The surface this nanobody covers is an acidic patch on a DUF6483 family protein from Clostridiaceae, formed mostly by helices with a short stretch of loop. Every structure and binding outcome here is computed, and none has been measured.

The target sequence is: MLTDDFIIEQSMMIIRFLKTALISPGGGFIEEVEDIPFQSPQLEIKKELESLMKQKEYCQAEDLLYEQLEQEESDDNLCLGLWFYNRLLGEDEKTMEEHNFGKDEILAGLKELESKKIDF

The starting nanobody is: QVQLVESGGGSVQAGGSLRLSCAASGKLSSFRGIGWFRQAPGKEREGVAALNTKDGSTYYADSVKGRFTVSLDNAKNTVYLQMNSLKPEDTALYYCAAFRGHRSDFLNPNYYTYWGQGTQVTVSA

A model of the two together, with the target as the first chain:
Amino acid sequence: MLTDDFIIEQSMMIIRFLKTALISPGGGFIEEVEDIPFQSPQLEIKKELESLMKQKEYCQAEDLLYEQLEQEESDDNLCLGLWFYNRLLGEDEKTMEEHNFGKDEILAGLKELESKKIDF
Amino acid sequence: QVQLVESGGGSVQAGGSLRLSCAASGKLSSFRGIGWFRQAPGKEREGVAALNTKDGSTYYADSVKGRFTVSLDNAKNTVYLQMNSLKPEDTALYYCAAFRGHRSDFLNPNYYTYWGQGTQVTVSA
């Protein structure tokens, strides 16, 4: 339904929104999503997410993220979600599809994060 | 640690009915997808029936449409598979499975991250 270019464009729009709407860990603005200064416990979860993504376990990684969001929809956990989906946009698309994760699922996840910030 | 536990399996004659239950240690409504899968000896695991907990949509393999019904009872924290008009071809180990994140195919077992141990269903001619 959606082209890859459209999915990337919409995802980047949502990433930009979330960068401005979320408070960085420790306060202030998010300059670069890649460099968000996570503190515990989100730092440990980020390391687990990185390990799962290195193993190409993308569905398991996304489910771990949602376990955190279920516990608390804090800005710190939403920043973790922002970081996660931004990282997936940089992953090799063919590899992700071979491991049961499509680029359209990145957009769906970013839309859900956006909705949590809009509806407070 | 989420645990899914199936029950209700057994032996039945062709044309009969069984109802499978799946209980969870955590809230089933917290999962976005919950599904039933089956695996017969020497075959690949296949999707049977599933539901989307956010909007109530249900999904069925063509081979079971009209005969099987998946439902979720939030009050009992249990998902059910009602199996009617059973055929010998329905004989398999039946699994309950779930996922939390965004997935596009609710009947694809590769998209599921939480699995039960299975309950045997045997349908004799």

Residues are numbered sequentially along each chain, not by an antibody scheme. The nanobody's CDR3 lies across the target's Cys59 to Glu70 and Asn100 to Glu112 stretches, with CDR1 alongside. Each variant carries one nanobody mutation and is compared with the parent, the best design so far.

Arg32 in CDR1 forms a salt bridge with the target's Glu112. Is Arg32 to Val likely to harm binding?

Yes, it is predicted to be harmful. Valine makes no lasting contact, and the nanobody's His102 also loses its packing on the target's Gly109 and its hydrogen bond to Glu112. A short, uncharged side chain probably cannot hold this acidic spot.

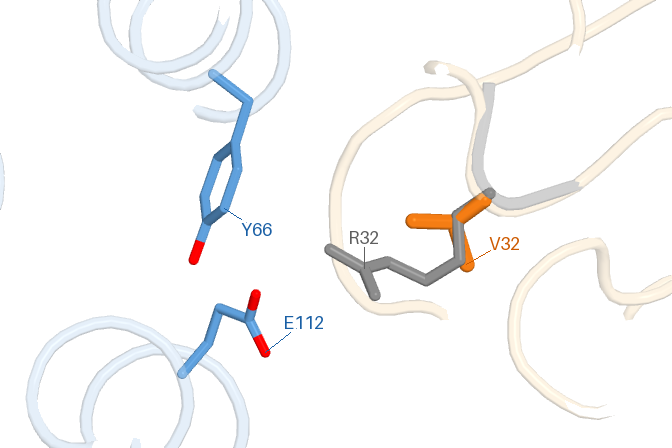
Arg32 to Val near the target's Tyr66 and Glu112, with the old side chain gray, the new one orange and target residues blue. Here and below, any dashes link polar atoms that lie close in one sampled model; the text counts only contacts that most of the models share.

Arg103 in CDR3 packs against the target's Cys59, hydrogen-bonds to its backbone and forms salt bridges with Glu62 and Asp63. Is Arg103 to Lys likely to strengthen binding?

No, it probably weakens it. Lysine keeps the Cys59 packing and the Glu62 bridge but loses the rest, and the nanobody's Tyr114 stops packing on the target's Asp63. Charge alone seems insufficient: arginine's broad guanidinium group can engage more partners at once than lysine's amine.

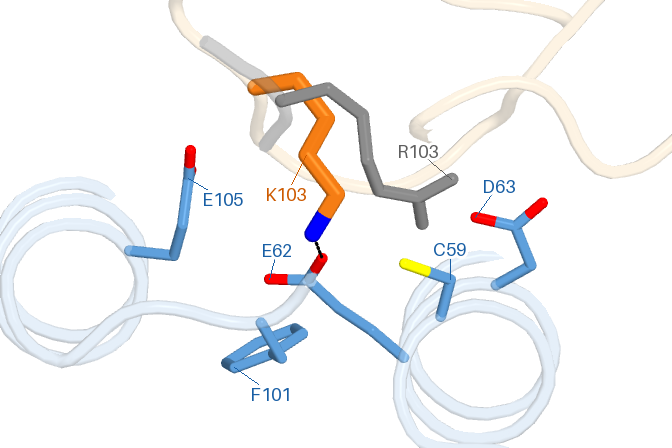
Arg103 to Lys beside the target's Cys59, Glu62 and Asp63.

Gly101 in CDR3 hydrogen-bonds through its backbone to the target's Asp63. Is Gly101 to Leu a predicted upgrade?

No, it is a large predicted downgrade. The variant cannot be placed reliably on the target, so its contacts are unknown. The loop may lie too close for a bulky side chain, or need a backbone shape that glycine allows.

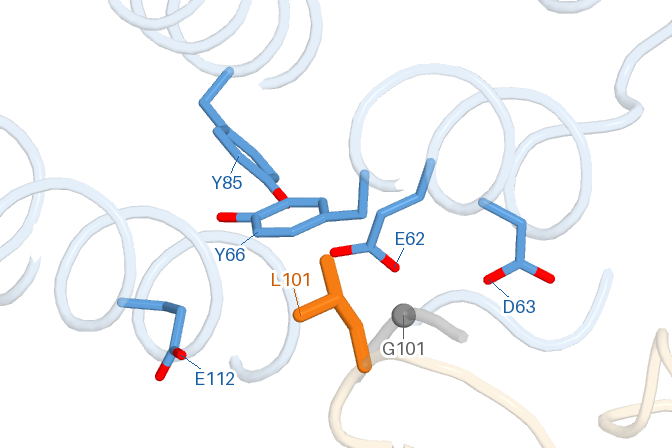
Gly101 to Leu near the target's Glu62, Asp63 and Tyr66.

Ser30 in CDR1 rests against the target's Glu70 and hydrogen-bonds to it. Does Ser30 to Thr improve the modelled fit?

No, predicted binding is essentially unchanged. Threonine keeps the packing without the hydrogen bond, while the nanobody's His102 gains a bond to the backbone of the target's Ala108. Either the changes offset each other or the serine's bond matters little. The parent keeps serine.

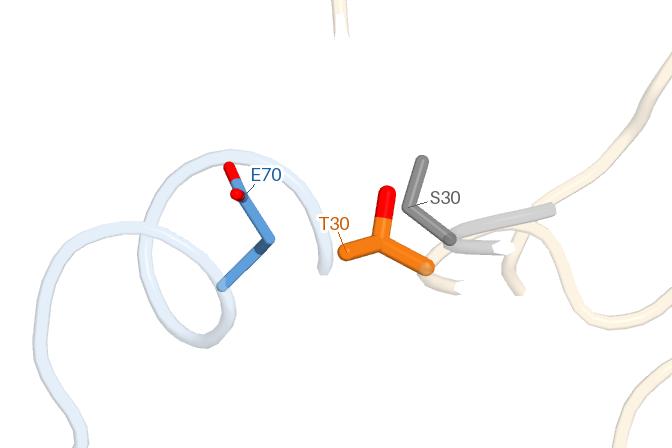
Ser30 to Thr beside the target's Glu70.

Back at Arg32, with its salt bridge to the target's Glu112, is the Arg32 to Gln variant predicted to bind more tightly or more loosely than the parent?

More loosely, by the prediction. Glutamine only grazes Glu112, and a new hydrogen bond from the nanobody's Ser104 to the target's Glu105 does not compensate. Together with valine, this suggests that the position needs arginine's reach and charge.

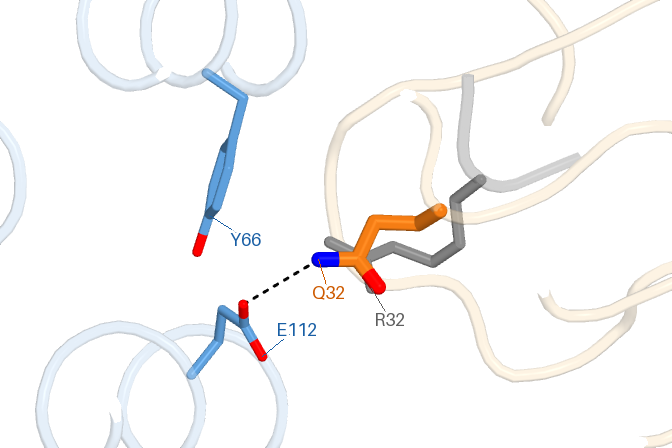
Arg32 to Gln near the target's Tyr66 and Glu112.

Arg103 still engages the target's Cys59, Glu62 and Asp63. Is predicted binding impaired by Arg103 to Leu?

Yes, it is severely impaired in the model, and no credible bound arrangement emerges. Leucine offers neither charge nor a side-chain hydrogen bond to these acids, which probably explains why it costs more than lysine.

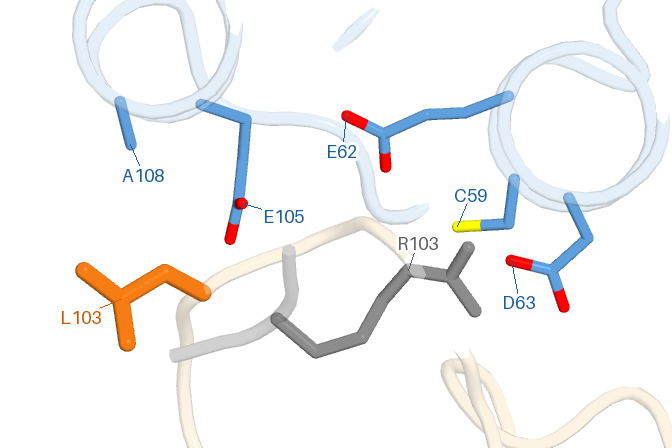
Arg103 to Leu near the target's Cys59, Glu62 and Asp63.

His102 in CDR3 hydrogen-bonds to the target's Tyr66 and Glu112, packs against Ala108, Gly109 and Glu112, and bonds through its backbone to Glu62. Is His102 to Met likely to be harmful?

No, it is likely beneficial, and this variant becomes the parent. Methionine gives up the side-chain hydrogen bonds, keeps the other contacts and adds packing on Tyr66. A flexible, nonpolar chain apparently suits the space between the aromatic ring and the small helix residues.

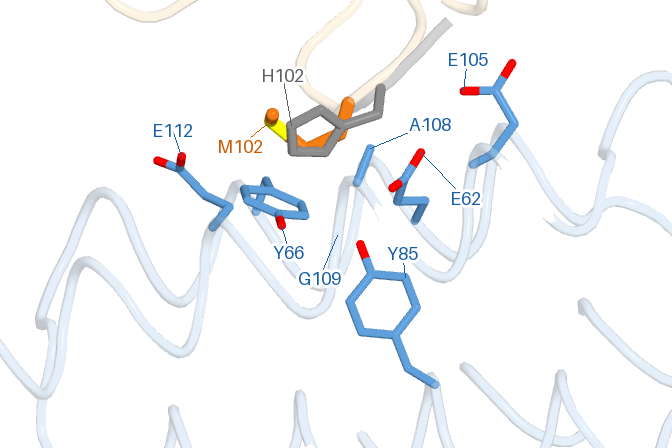
His102 to Met among the target's Tyr66, Ala108, Gly109 and Glu112.

Phe99 in CDR3 only brushes the target's Asp63. Is Phe99 to Arg likely to strengthen binding?

No, it probably weakens it greatly. Arginine finds no steady partner. The backbone bond of the nanobody's Met102 shifts from the target's Glu62 to Glu105, and the nanobody's Arg103 loses its bridge to the target's Asp63. Phenylalanine may support the loop's shape, a role that extra positive charge cannot replace.

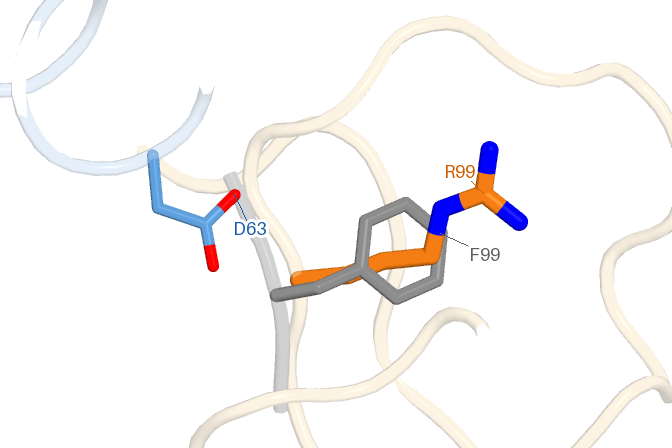
Phe99 to Arg near the target's Asp63.

In the current parent, Tyr111 in CDR3 packs against the target's Asn100 and hydrogen-bonds to Glu105. Is Tyr111 to Ser an expected upgrade?

Yes, it is a predicted upgrade, and serine is carried forward. It has no persistent contact with the target, so the contacts do not explain the gain. Removing a bulky ring may let the loop settle more comfortably.

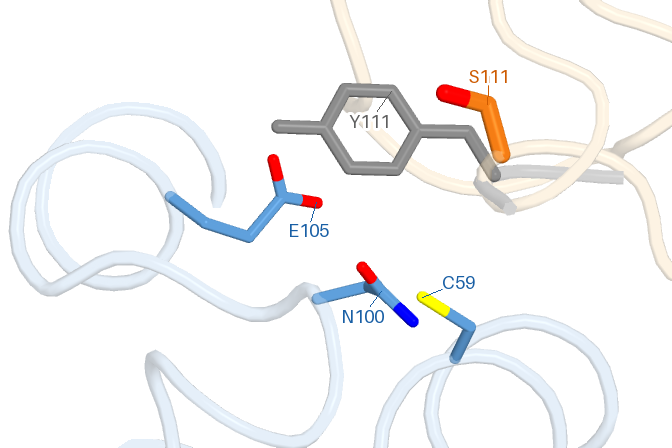
Tyr111 to Ser near the target's Cys59, Asn100 and Glu105.

The nanobody's Met102 packs against the target's Tyr66, Ala108, Gly109 and Glu112, with a backbone bond to Glu62. Does Met102 to Asn improve modelled complementarity?

No, predicted binding worsens sharply. Asparagine keeps the backbone bond and hydrogen-bonds to Tyr66, but packs only against Ala108. Across histidine, methionine and asparagine, filling this space appears to matter more than polar bonding.

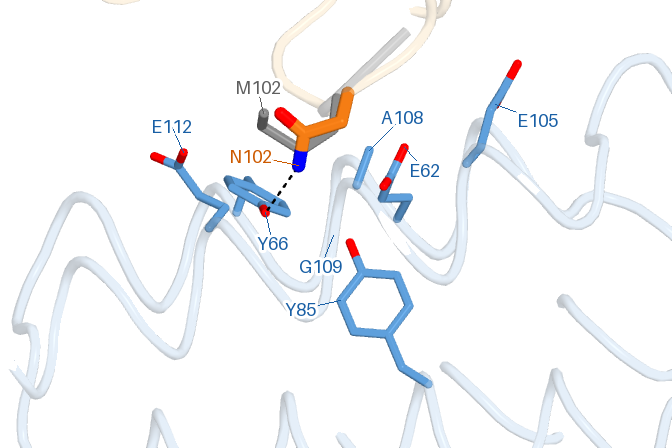
Met102 to Asn among the target's Tyr66, Ala108, Gly109 and Glu112.

Thr113 in CDR3 sits against the target's Cys59 and Asp63 and hydrogen-bonds to the latter. Should the Thr113 to Tyr variant bind more tightly or more loosely?

It is predicted to bind far more loosely. Tyrosine packs on the target's Gln60 and Asp63 but loses the hydrogen bond and the Cys59 contact, and the nanobody's Arg100 no longer packs on Asp63. The ring probably crowds a site where a compact side chain places its hydroxyl well.

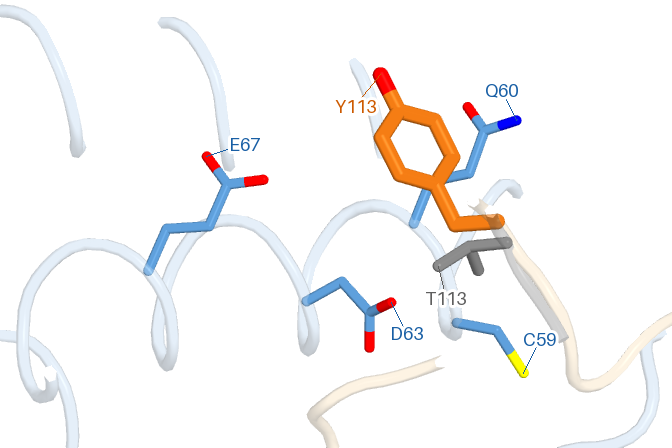
Thr113 to Tyr beside the target's Cys59, Gln60 and Asp63.

Arg103 now packs on the target's Glu105 as well as engaging Cys59, Glu62 and Asp63. With Met102 and Ser111 in the nanobody, is modelled binding impaired by Arg103 to Leu?

Yes, predicted binding again falls steeply, with no dependable placement on the target. The gains elsewhere apparently cannot stand in for arginine's polar contacts.

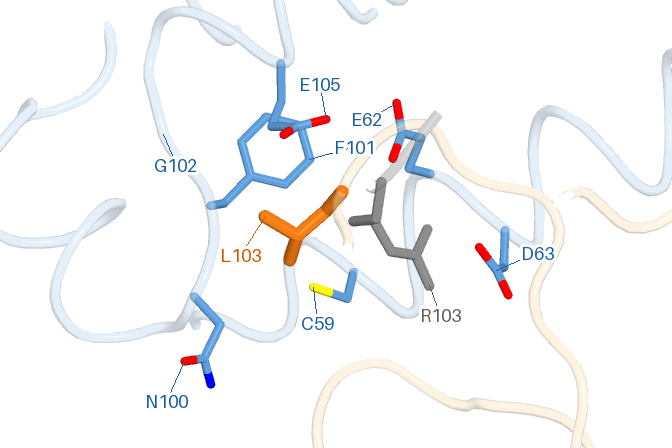
Arg103 to Leu near the target's Cys59, Glu62, Asp63 and Glu105.

With Arg103 making those same contacts, is Arg103 to Tyr likely to be harmful?

Yes, it is likely very harmful, and the bound arrangement is again too uncertain to read. Tyrosine has size and a hydroxyl but no positive charge, which the target's Glu62 and Asp63 seem to require.

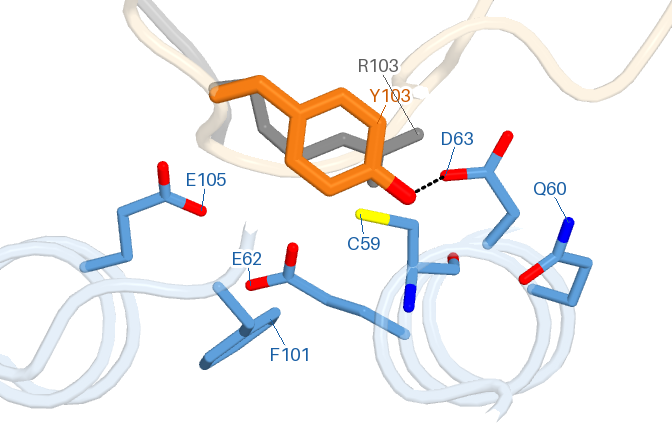
Arg103 to Tyr near the target's Cys59, Glu62, Asp63 and Glu105.

Asn110 in CDR3 packs against and hydrogen-bonds to the target's Asn100. Is Asn110 to Gly likely to strengthen binding?

Yes, it likely does, and glycine joins the parent. It only skims the target's Cys59 and Asn100, while the nanobody's Asn108 takes up hydrogen bonding to Asn100. Glycine may give the loop the room or flexibility for this exchange.

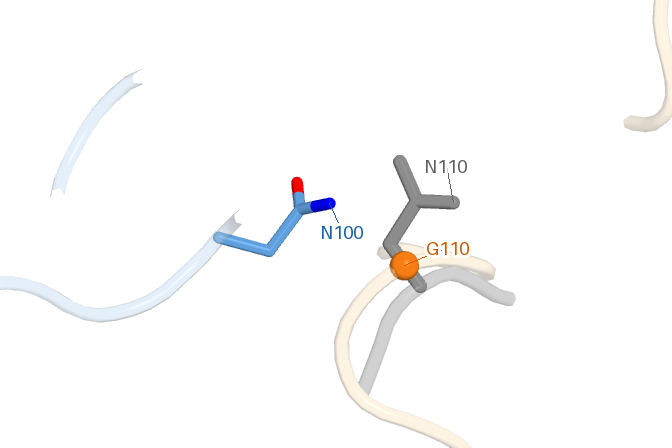
Asn110 to Gly beside the target's Asn100.

The nanobody's Ser111 now lightly touches the target's Cys59 and Asn100. Is Ser111 to Thr a predicted upgrade?

No, it is more of a sidegrade in the model, so serine stays. Threonine packs against both residues, but, as with tyrosine, more contact here brings no predicted benefit.

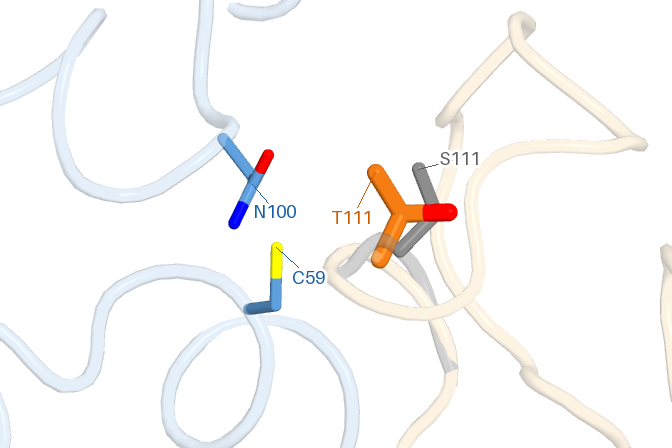
Ser111 to Thr beside the target's Cys59 and Asn100.

The best design combines His102 to Met, Tyr111 to Ser and Asn110 to Gly. It has a confidently modelled interface and is predicted to bind far better than the starting nanobody.

Its sequence is: QVQLVESGGGSVQAGGSLRLSCAASGKLSSFRGIGWFRQAPGKEREGVAALNTKDGSTYYADSVKGRFTVSLDNAKNTVYLQMNSLKPEDTALYYCAAFRGMRSDFLNPGSYTYWGQGTQVTVSA

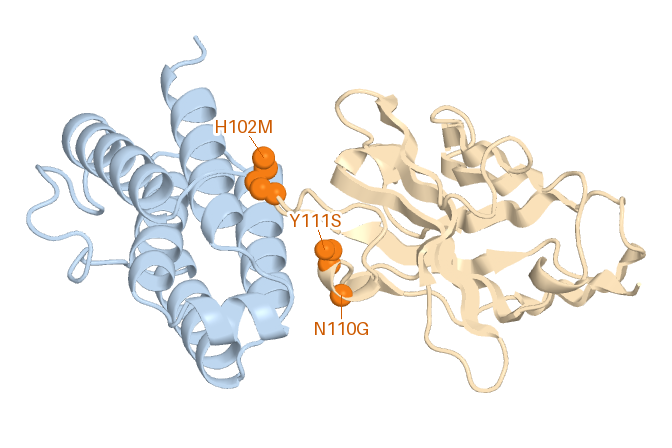
The final complex, with the target pale blue, the nanobody pale orange and side chains that differ from the start as orange spheres.

For this target, the predictions favor nanobody arginines placed against specific acids: Arg103 at the target's Glu62 and Asp63, and Arg32 at Glu112. The nanobody's Arg100 and Tyr114 also meet the target's Glu70 and Glu67, respectively, though neither was varied. Within CDR3, the predictions favor glycine at 101, a long nonpolar side chain at 102 against the target's Tyr66, Ala108 and Gly109, and compact threonine at 113 beside its Asp63. Small residues suit nanobody positions 110 and 111, and serine or threonine serves at 30. The changes to avoid are replacing Arg32 or Arg103, adding bulk at 101 or 113, putting a short polar residue at 102, and trading Phe99 for arginine merely because the target is acidic.